User: What surface does this minibinder cover on its target, a mycothiol-dependent maleylpyruvate isomerase metal-binding domain-containing protein from Chloroflexota?

Target: MNTKQEALPLLRAEFERWNALLASLSEAQLTSPQLDDGWSIKDAVAHLHAWQQRSVARVQAALAGGEPNYPNLPAELDPETEDVDALNAWFHSQTREQPWPEVYGNWRANFAHLLQLSAQVPDELWLGDERYPWMDGYPLLGVLEGTYEHHQEHWEFLQPVLAGFQP

Starting binder: MLSDEEEKEKLLARFLARVAYSARSPAPEEVRLERAERYLRYAEARMRRRGLPPLSEEEAEEARRRARRIIRERR

The predicted pose of the binder on its target:
Amino acid sequence: MNTKQEALPLLRAEFERWNALLASLSEAQLTSPQLDDGWSIKDAVAHLHAWQQRSVARVQAALAGGEPNYPNLPAELDPETEDVDALNAWFHSQTREQPWPEVYGNWRANFAHLLQLSAQVPDELWLGDERYPWMDGYPLLGVLEGTYEHHQEHWEFLQPVLAGFQP
Amino acid sequence: MLSDEEEKEKLLARFLARVAYSARSPAPEEVRLERAERYLRYAEARMRRRGLPPLSEEEAEEARRRARRIIRERR
């Protein structure tokens, strides 16, 4: 993907297929810890949402000017210098007891918000490797690319579990 | 305070950690290798943004060899 015009349709299709999948599963299937890490599908969706909040913060900063207002992290965690596993464990600890309707509602609303905000950002602001210092060498389009790829990876992680649902 | 060498080593370690995460996917090896190539480009972009010396061809090829090993040793 090289432009917002290419990225947004791909993200919208990704959002739609995740919605269709999640709507097709029972709450028992969604909350069962059947993924390789001992995670449920609910845990995977909460994990995607936690990272997606940072994606929204970046797009909001591009629209409004200034720096991203990221969700708070403990003082000892720093996304730039900390092991990603520690960040993921923190997100998991904060969300693992949330009921499915809350997790689903949050992920769905946040993804829809990302798409809506992204449509408002002028096309020229998405390109340029050095336009936003807080993107650390990436263009703003990297937010959409990263969001898309992260959802694709977790879709792939789900496939063995989904196959087990259909004897 | 990190030297340029130490900071480059940390960025390469993050690259390899990202490859290891992605290598867990049941996607075809070719797809996982293509993703690893993209992650290497991201690491190089970060080095450029931070004013660090770029990877030499030898350093980049070594990084690719390590990524390929990780991918081939995972499912």
């Amino acid at each position: 993907m090289n432009t917002k015009q290419e990225a947004l349709p791909l993200l919208r299709a990704e959002f739609e297929r995740w919605n269709a999948l999640l709507a097709s599963l029972s709450e028992a299937q969604l909350t069962s810890p059947q993924l390789d890490d001992g995670w449920s599908i609910k845990d995977a969706v909460a994990h995607l949402h936690a990272w997606q909040q940072r994606s929204v913060a970046r797009v909001q900063a591009a629209l409004a000017g200034g720096e991203p207002n990221y969700p708070n992290l403990p003082a000892e965690l720093d996304p730039e210098t900390e092991d990603v596993d520690a960040l993921n464990a923190w997100f998991h600890s904060q969300t693992r007891e949330q009921p499915w309707p809350e997790v689903y509602g949050n992920w769905r609303a946040n993804f829809a918000h990302l798409l809506q905000l992204s449509a408002q950002v002028p096309d020229e602001l998405w390109l340029g490797d050095e336009r936003y210092p807080w993107m650390d060498g990436y263009p703003l389009l990297g937010v959409l690319e990263g969001t898309y790829e992260h959802h694709q990876e977790h879709w792939e992680f789900l496939q063995p579990v989904l196959a087990g649902f259909q004897p | 305070m990190l030297s340029d060498e130490e900071e480059k080593e940390k960025l390469l370690a993050r690259f390899l950690a990202r490859v290891a995460y992605s290598a867990r996917s049941p996607a075809p090896e070719e797809v996982r290798l293509e993703r690893a190539e993209r992650y290497l480009r991201y690491a190089e972009a970060r080095m450029r943004r931070r004013g660090l010396p770029p990877l030499s061809e030898e350093e980049a090829e070594e990084a690719r060899r390590r990524a390929r090993r990780i991918i081939r040793e995972r499912r």

Expert: It covers an acidic helix bearing E145, E149, E153 and E156, and a neighboring loop with D129, D136 and Y138. The binder has 75 residues, so higher numbers always belong to the target. All structures and binding changes here are computed predictions rather than observations.

User: With the starting binder as the reference, what do R18A, A27S, R38T and Y42F do?

Expert: R18 and R38 form salt bridges with E153 and E149, respectively, A27 grazes E156, and Y42 hydrogen-bonds to E145. Predicted affinity falls sharply. No reliable pose emerges, plausibly because three polar links to the acidic helix disappear together.

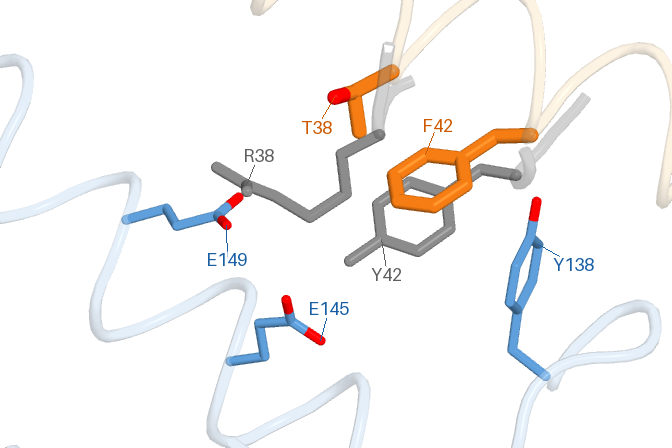
Y42F and R38T near Y138, E145 and E149, with old side chains gray, new ones orange and target residues blue. Dashes in these pictures mark polar contacts in a single prediction; only those that persist from model to model count as bonds in the text.

User: What about R18L, Y21R and R48W?

Expert: In the binder's first helix, R18 pairs with E153 and Y21 contacts H154 and F157; in its second, R48 pairs with D129. The variant is expected to hurt badly. Its placement is uncertain, but neither leucine nor tryptophan can replace a salt bridge.

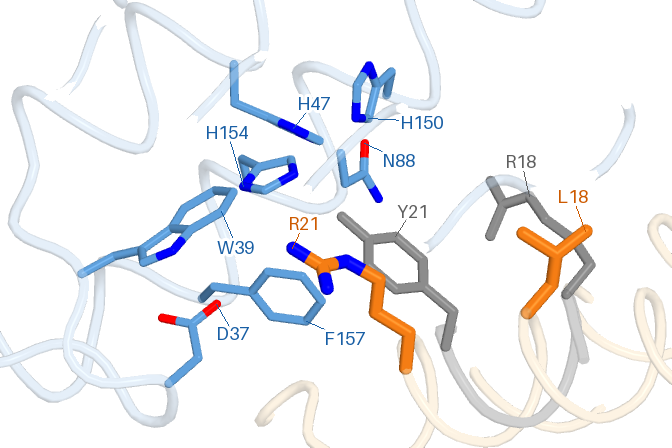
Y21R and R18L with target H150, H154 and F157.

User: And Y42F, R46Y and R50N?

Expert: Along the second helix, Y42 hydrogen-bonds to E145, while R46 and R50 pair with D136. This is predicted to diminish binding greatly. There is no dependable pose; removing both charges beside D136 may contribute.

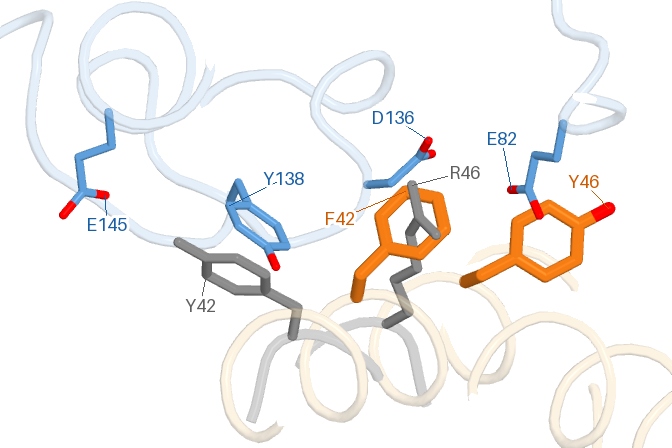
R46Y and Y42F near target D136, Y138 and E145.

User: How do R14Q, R35L and R48K fare?

Expert: R14 brushes P79 and E80, R35 pairs with E156, and R48 with D129. Predicted affinity drops steeply. The pose is unresolved, though losing two positive charges probably suits this acidic surface poorly.

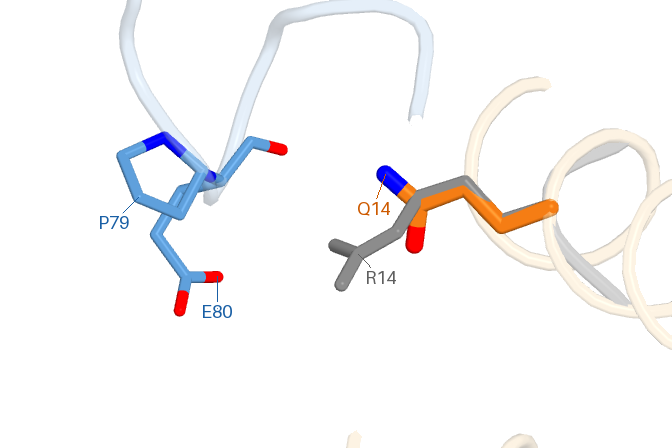
R14Q near target P79 and E80, with the variant laid onto the reference pose.

User: What happens with E7R, S25V and E44R?

Expert: E7 and E44 lack steady contacts; S25, in the binder's loop, hydrogen-bonds to E156 and touches F157. These edits are predicted to boost binding, and the variant becomes the reference. The pose shifts: V25 rests against Q152, E153 and E156, and R14 pairs with E82. The added positive charge may help, though no edit is isolated.

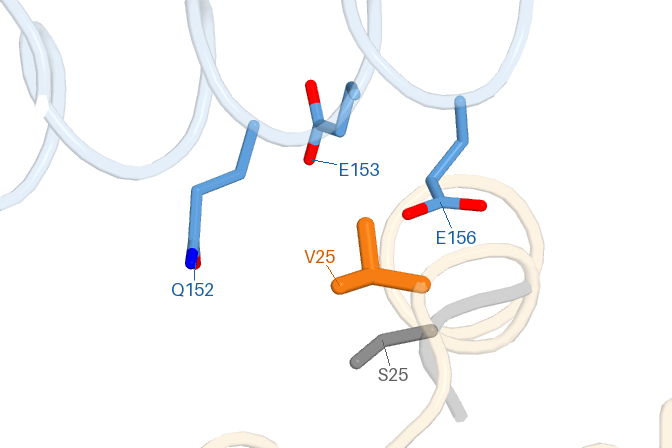
S25V near target Q152, E153 and E156, with the old binder laid onto the new pose.

User: What of R35E, R41K, A45G and R46E?

Expert: These second-helix arginines pair with E149, D129 and D136, respectively, and A45 touches G137. The edits are expected to hurt severely. No trustworthy pose results; the new glutamates probably repel the acids that the arginines attract.

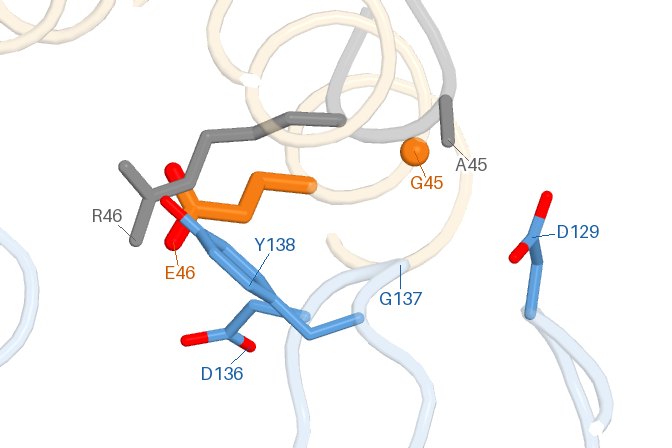
R46E and A45G beside target D129, D136, G137 and Y138.

User: And A27L with R49H?

Expert: Loop residue A27 has no steady partner, while R49 lies against P133 and D136. Predicted affinity rises, and both edits enter the reference. L27 reaches Q152, and H49 adds contact with G137 and a hydrogen bond to the P133 backbone. Either leucine's extra bulk or histidine's compact fit could be responsible.

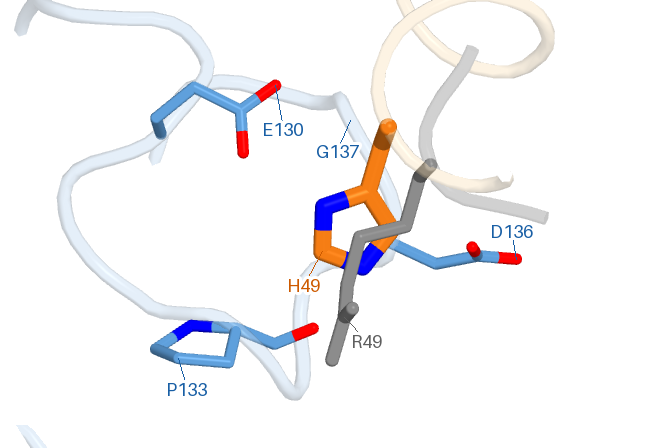
R49H beside target E130, P133, D136 and G137.

User: What do R24M, R38M, Y42F and R48M do?

Expert: R24 touches F157, R38 bridges E145 and E149, Y42 hydrogen-bonds to E145, and R48 pairs with D129. They are predicted to diminish binding substantially. The binder sits differently, with M24 at D85, M38 and F42 farther along the target helix, and M48 unengaged. The lost polar links probably help position it.

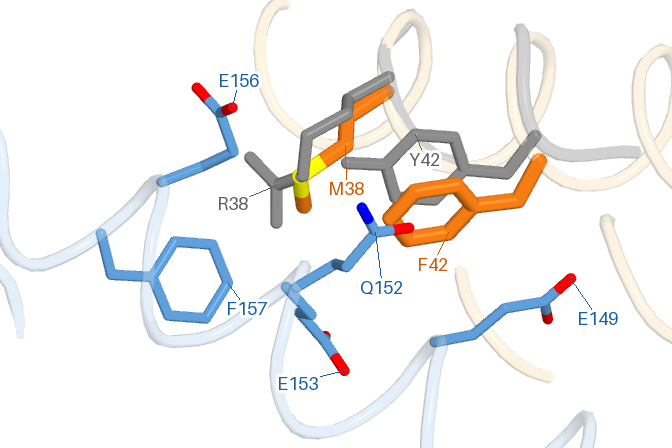
Y42F and R38M near target E149, E153 and F157, with the old binder laid onto the new pose.

User: How about R18Y, R46Y and H49R?

Expert: R18 bridges E149 and E153, R46 holds the side chain and backbone of D136, and H49 bonds to P133. Predicted affinity falls far below the reference. No convincing pose appears, perhaps because neutral tyrosines cannot replace those charge pairs.

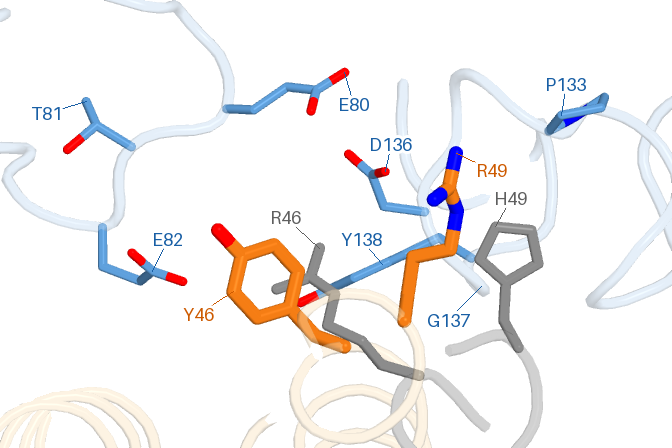
R46Y and H49R near target P133, D136 and Y138.

User: And R14Y, S22Y, L27Q and R35T?

Expert: R14 pairs with E82, S22 grazes E153, L27 touches Q152, and R35 engages E149 and Q152. This combination is expected to hurt considerably. Y22 gains a hydrogen bond to Q152, but Y14 and Q27 lack steady partners and T35 scarcely reaches E149. The new bond apparently cannot offset the lost salt bridges.

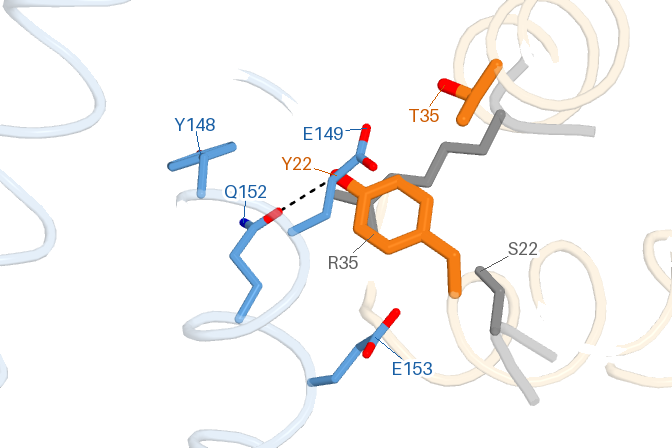
R35T and S22Y beside target E149, Q152 and E153.

User: What comes of R18Q, L27T, Y39M and R48K?

Expert: R18 bridges E149 and E153, L27 touches Q152, Y39 hydrogen-bonds to E149, and R48 pairs with D129. Predicted affinity falls heavily. Q18 only brushes Y138, M39 grazes E149, and T27 and K48 hold nothing steadily. Lysine keeps the charge, so arginine's reach may matter too.

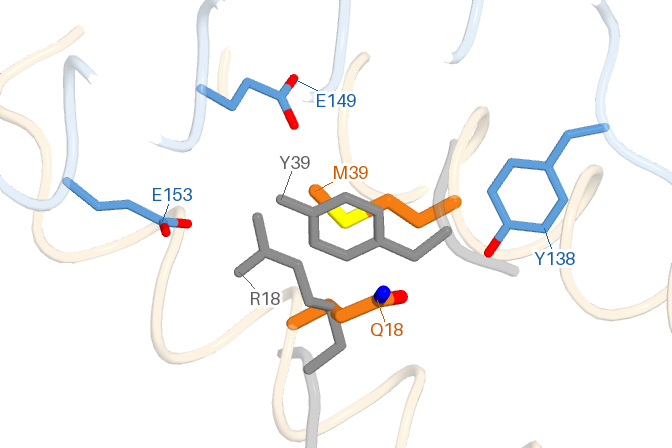
R18Q and Y39M near target Y138, E149 and E153.

User: What about R18Y, Y21F, R38N and Y39L?

Expert: R18, R38 and Y39 all engage E149, while Y21 rests on E153 and F157. The variant is predicted to diminish binding sharply. Its placement is unreliable, plausibly because the acidic helix loses several partners at once.

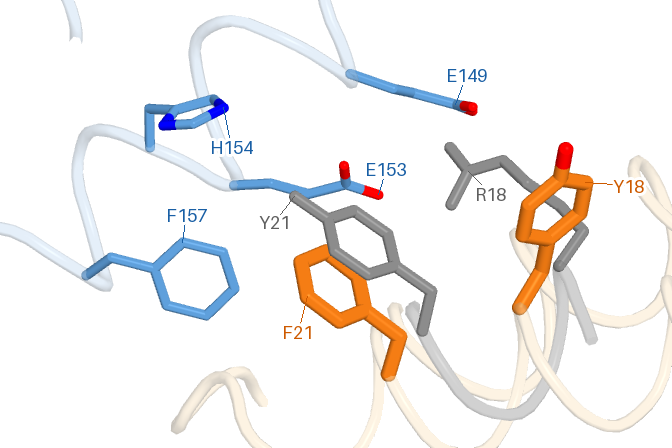
Y21F and R18Y beside target E149, E153, H154 and F157.

User: And Y42K, H49R and I71V?

Expert: Y42 lies against Y138 and P139 and bonds to E145, H49 bonds to P133, and third-helix I71 has no steady contact. A large fall in affinity is predicted. R49 keeps the P133 bond and pairs with D136, whereas K42 merely grazes D136. Losing the tyrosine is the likeliest cause, though it is not isolated.

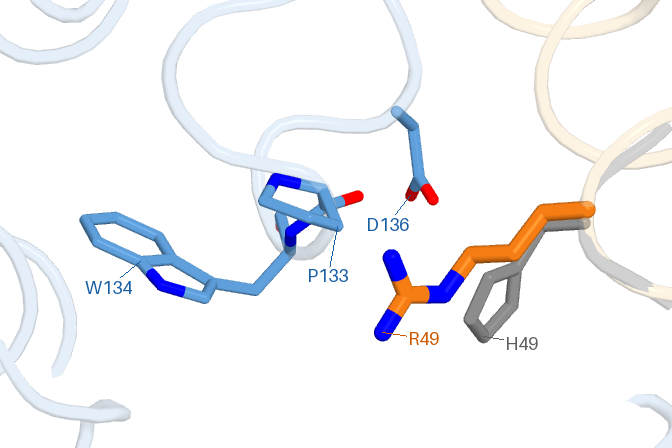
H49R near target P133, W134 and D136, with the old binder laid onto the new pose.

User: How do V25S, P26G and Y39R fare?

Expert: V25 touches E153, E156 and F157, P26 touches E156, and Y39 hydrogen-bonds to E149. The edits are expected to help, giving a new reference. S25 stays against E156, G26 hardly meets it, and L27 moves onto it. R39 forms salt bridges with both E149 and E153, which may outweigh the reduced loop packing.

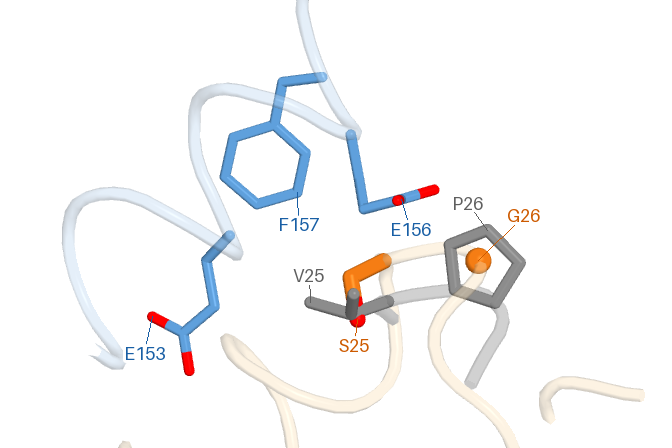
V25S and P26G beside target E153, E156 and F157.

User: What do R14K, L27F, R35Q and R38Y do?

Expert: R14 brushes E82 and V84, L27 touches E156, and R35 and R38 both pair with E149. Predicted affinity plunges. No clear pose remains; neutralizing two arginines that face the acidic helix is a plausible reason.

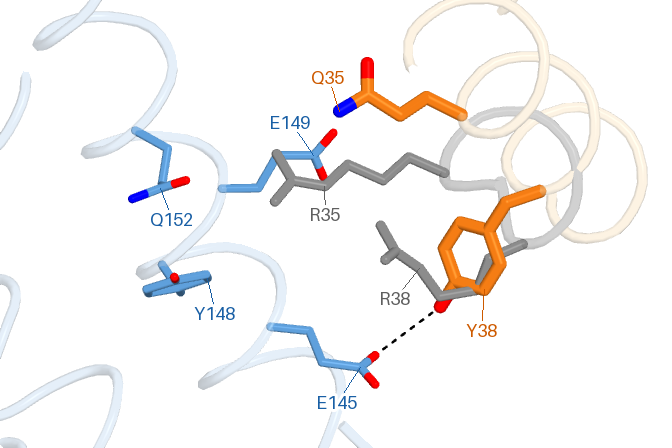
R35Q and R38Y near target E145, E149 and Q152.

User: And K8R, S22A and P53E?

Expert: Only first-helix S22 has a steady contact, a hydrogen bond to E153. Predicted binding is essentially unchanged, so the reference stays. A22 just grazes E153, suggesting that the bond is dispensable.

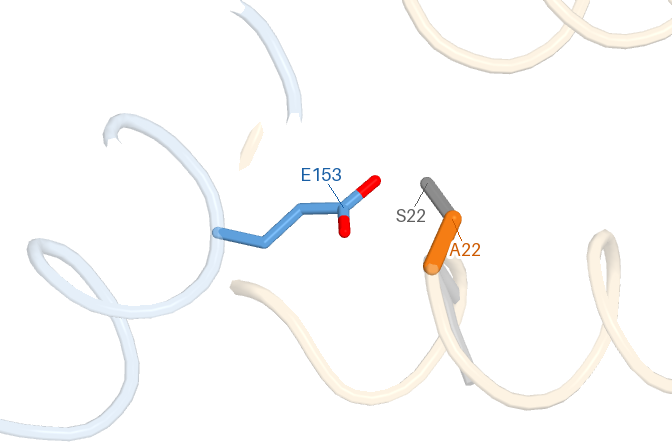
S22A beside target E153.

User: What about S22A, R32L, M47I and P53E?

Expert: Again, only S22 steadily contacts the target, at E153. This variant is predicted to boost binding and becomes the reference. A22 settles against E153, and Y42 adds packing with E145. The previous variant shares S22A and P53E, which points toward R32L or M47I, but neither has a steady target partner, so the contacts leave the gain unexplained.

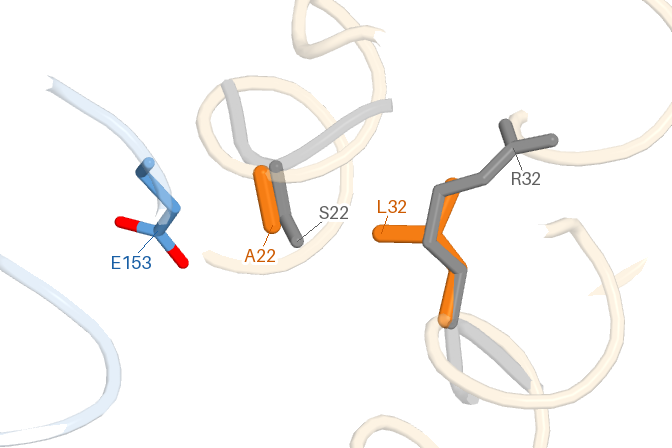
S22A and R32L with target E153.

User: And R7F with R50W?

Expert: In this reference both arginines pair with E80, and R50 also pairs with D136. The edits are expected to hurt greatly. The pose shifts, F7 has no steady partner, W50 skims D136, and H49 loses its P133 bond. Uncharged aromatics probably suit these acidic loops poorly.

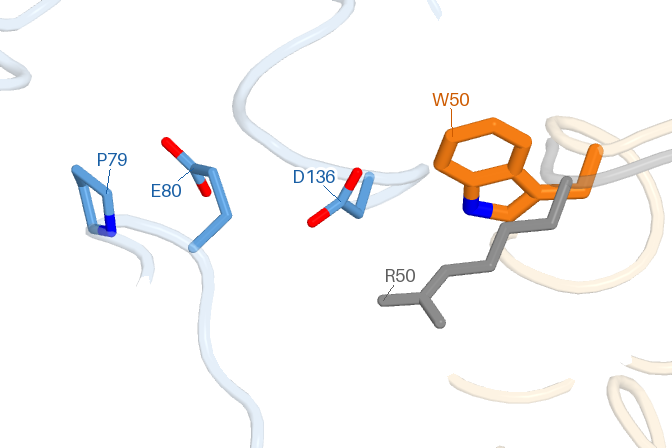
R50W near target P79, E80 and D136.

User: Which design is best overall?

Expert: The current reference, with predicted affinity far above the start. It carries E7R, S22A, P26G, A27L, R32L, Y39R, E44R, M47I, R49H and P53E, with position 25 back to serine.

Final binder: MLSDEERKEKLLARFLARVAYAARSGLPEEVLLERAERRLRYARARIRHRGLEPLSEEEAEEARRRARRIIRERR

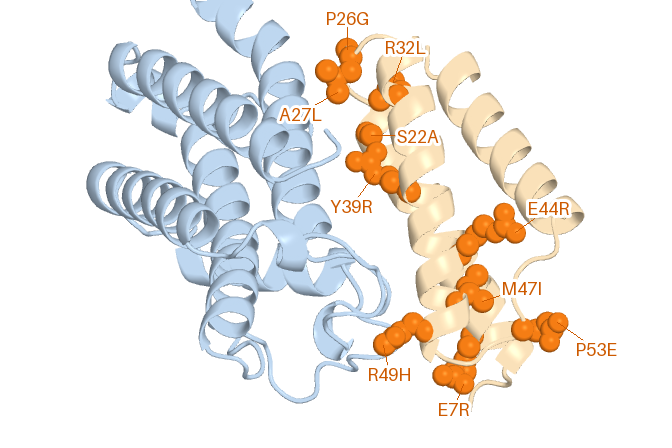
The final complex, with target pale blue, binder pale orange and side chains that differ from the start as orange spheres.

User: What does this target want from a binder?

Expert: The predictions favor arginines facing its acids: binder R18, R35, R38 and R39 along E145, E149 and E153, and R7, R46, R48 and R50 at loop residues E80, D129 and D136. They also favor rings that both pack and hydrogen-bond: Y21 at H154 and F157, Y42 at Y138 and E145, and H49 at P133. Small side chains fit binder positions 22, 25 and 26, and leucine fits 27.

They disfavor neutralizing or reversing those charges, and every variant replacing Y21 or Y42 is predicted to bind far more weakly. Since the edits come in groups, these preferences for individual positions remain inferences.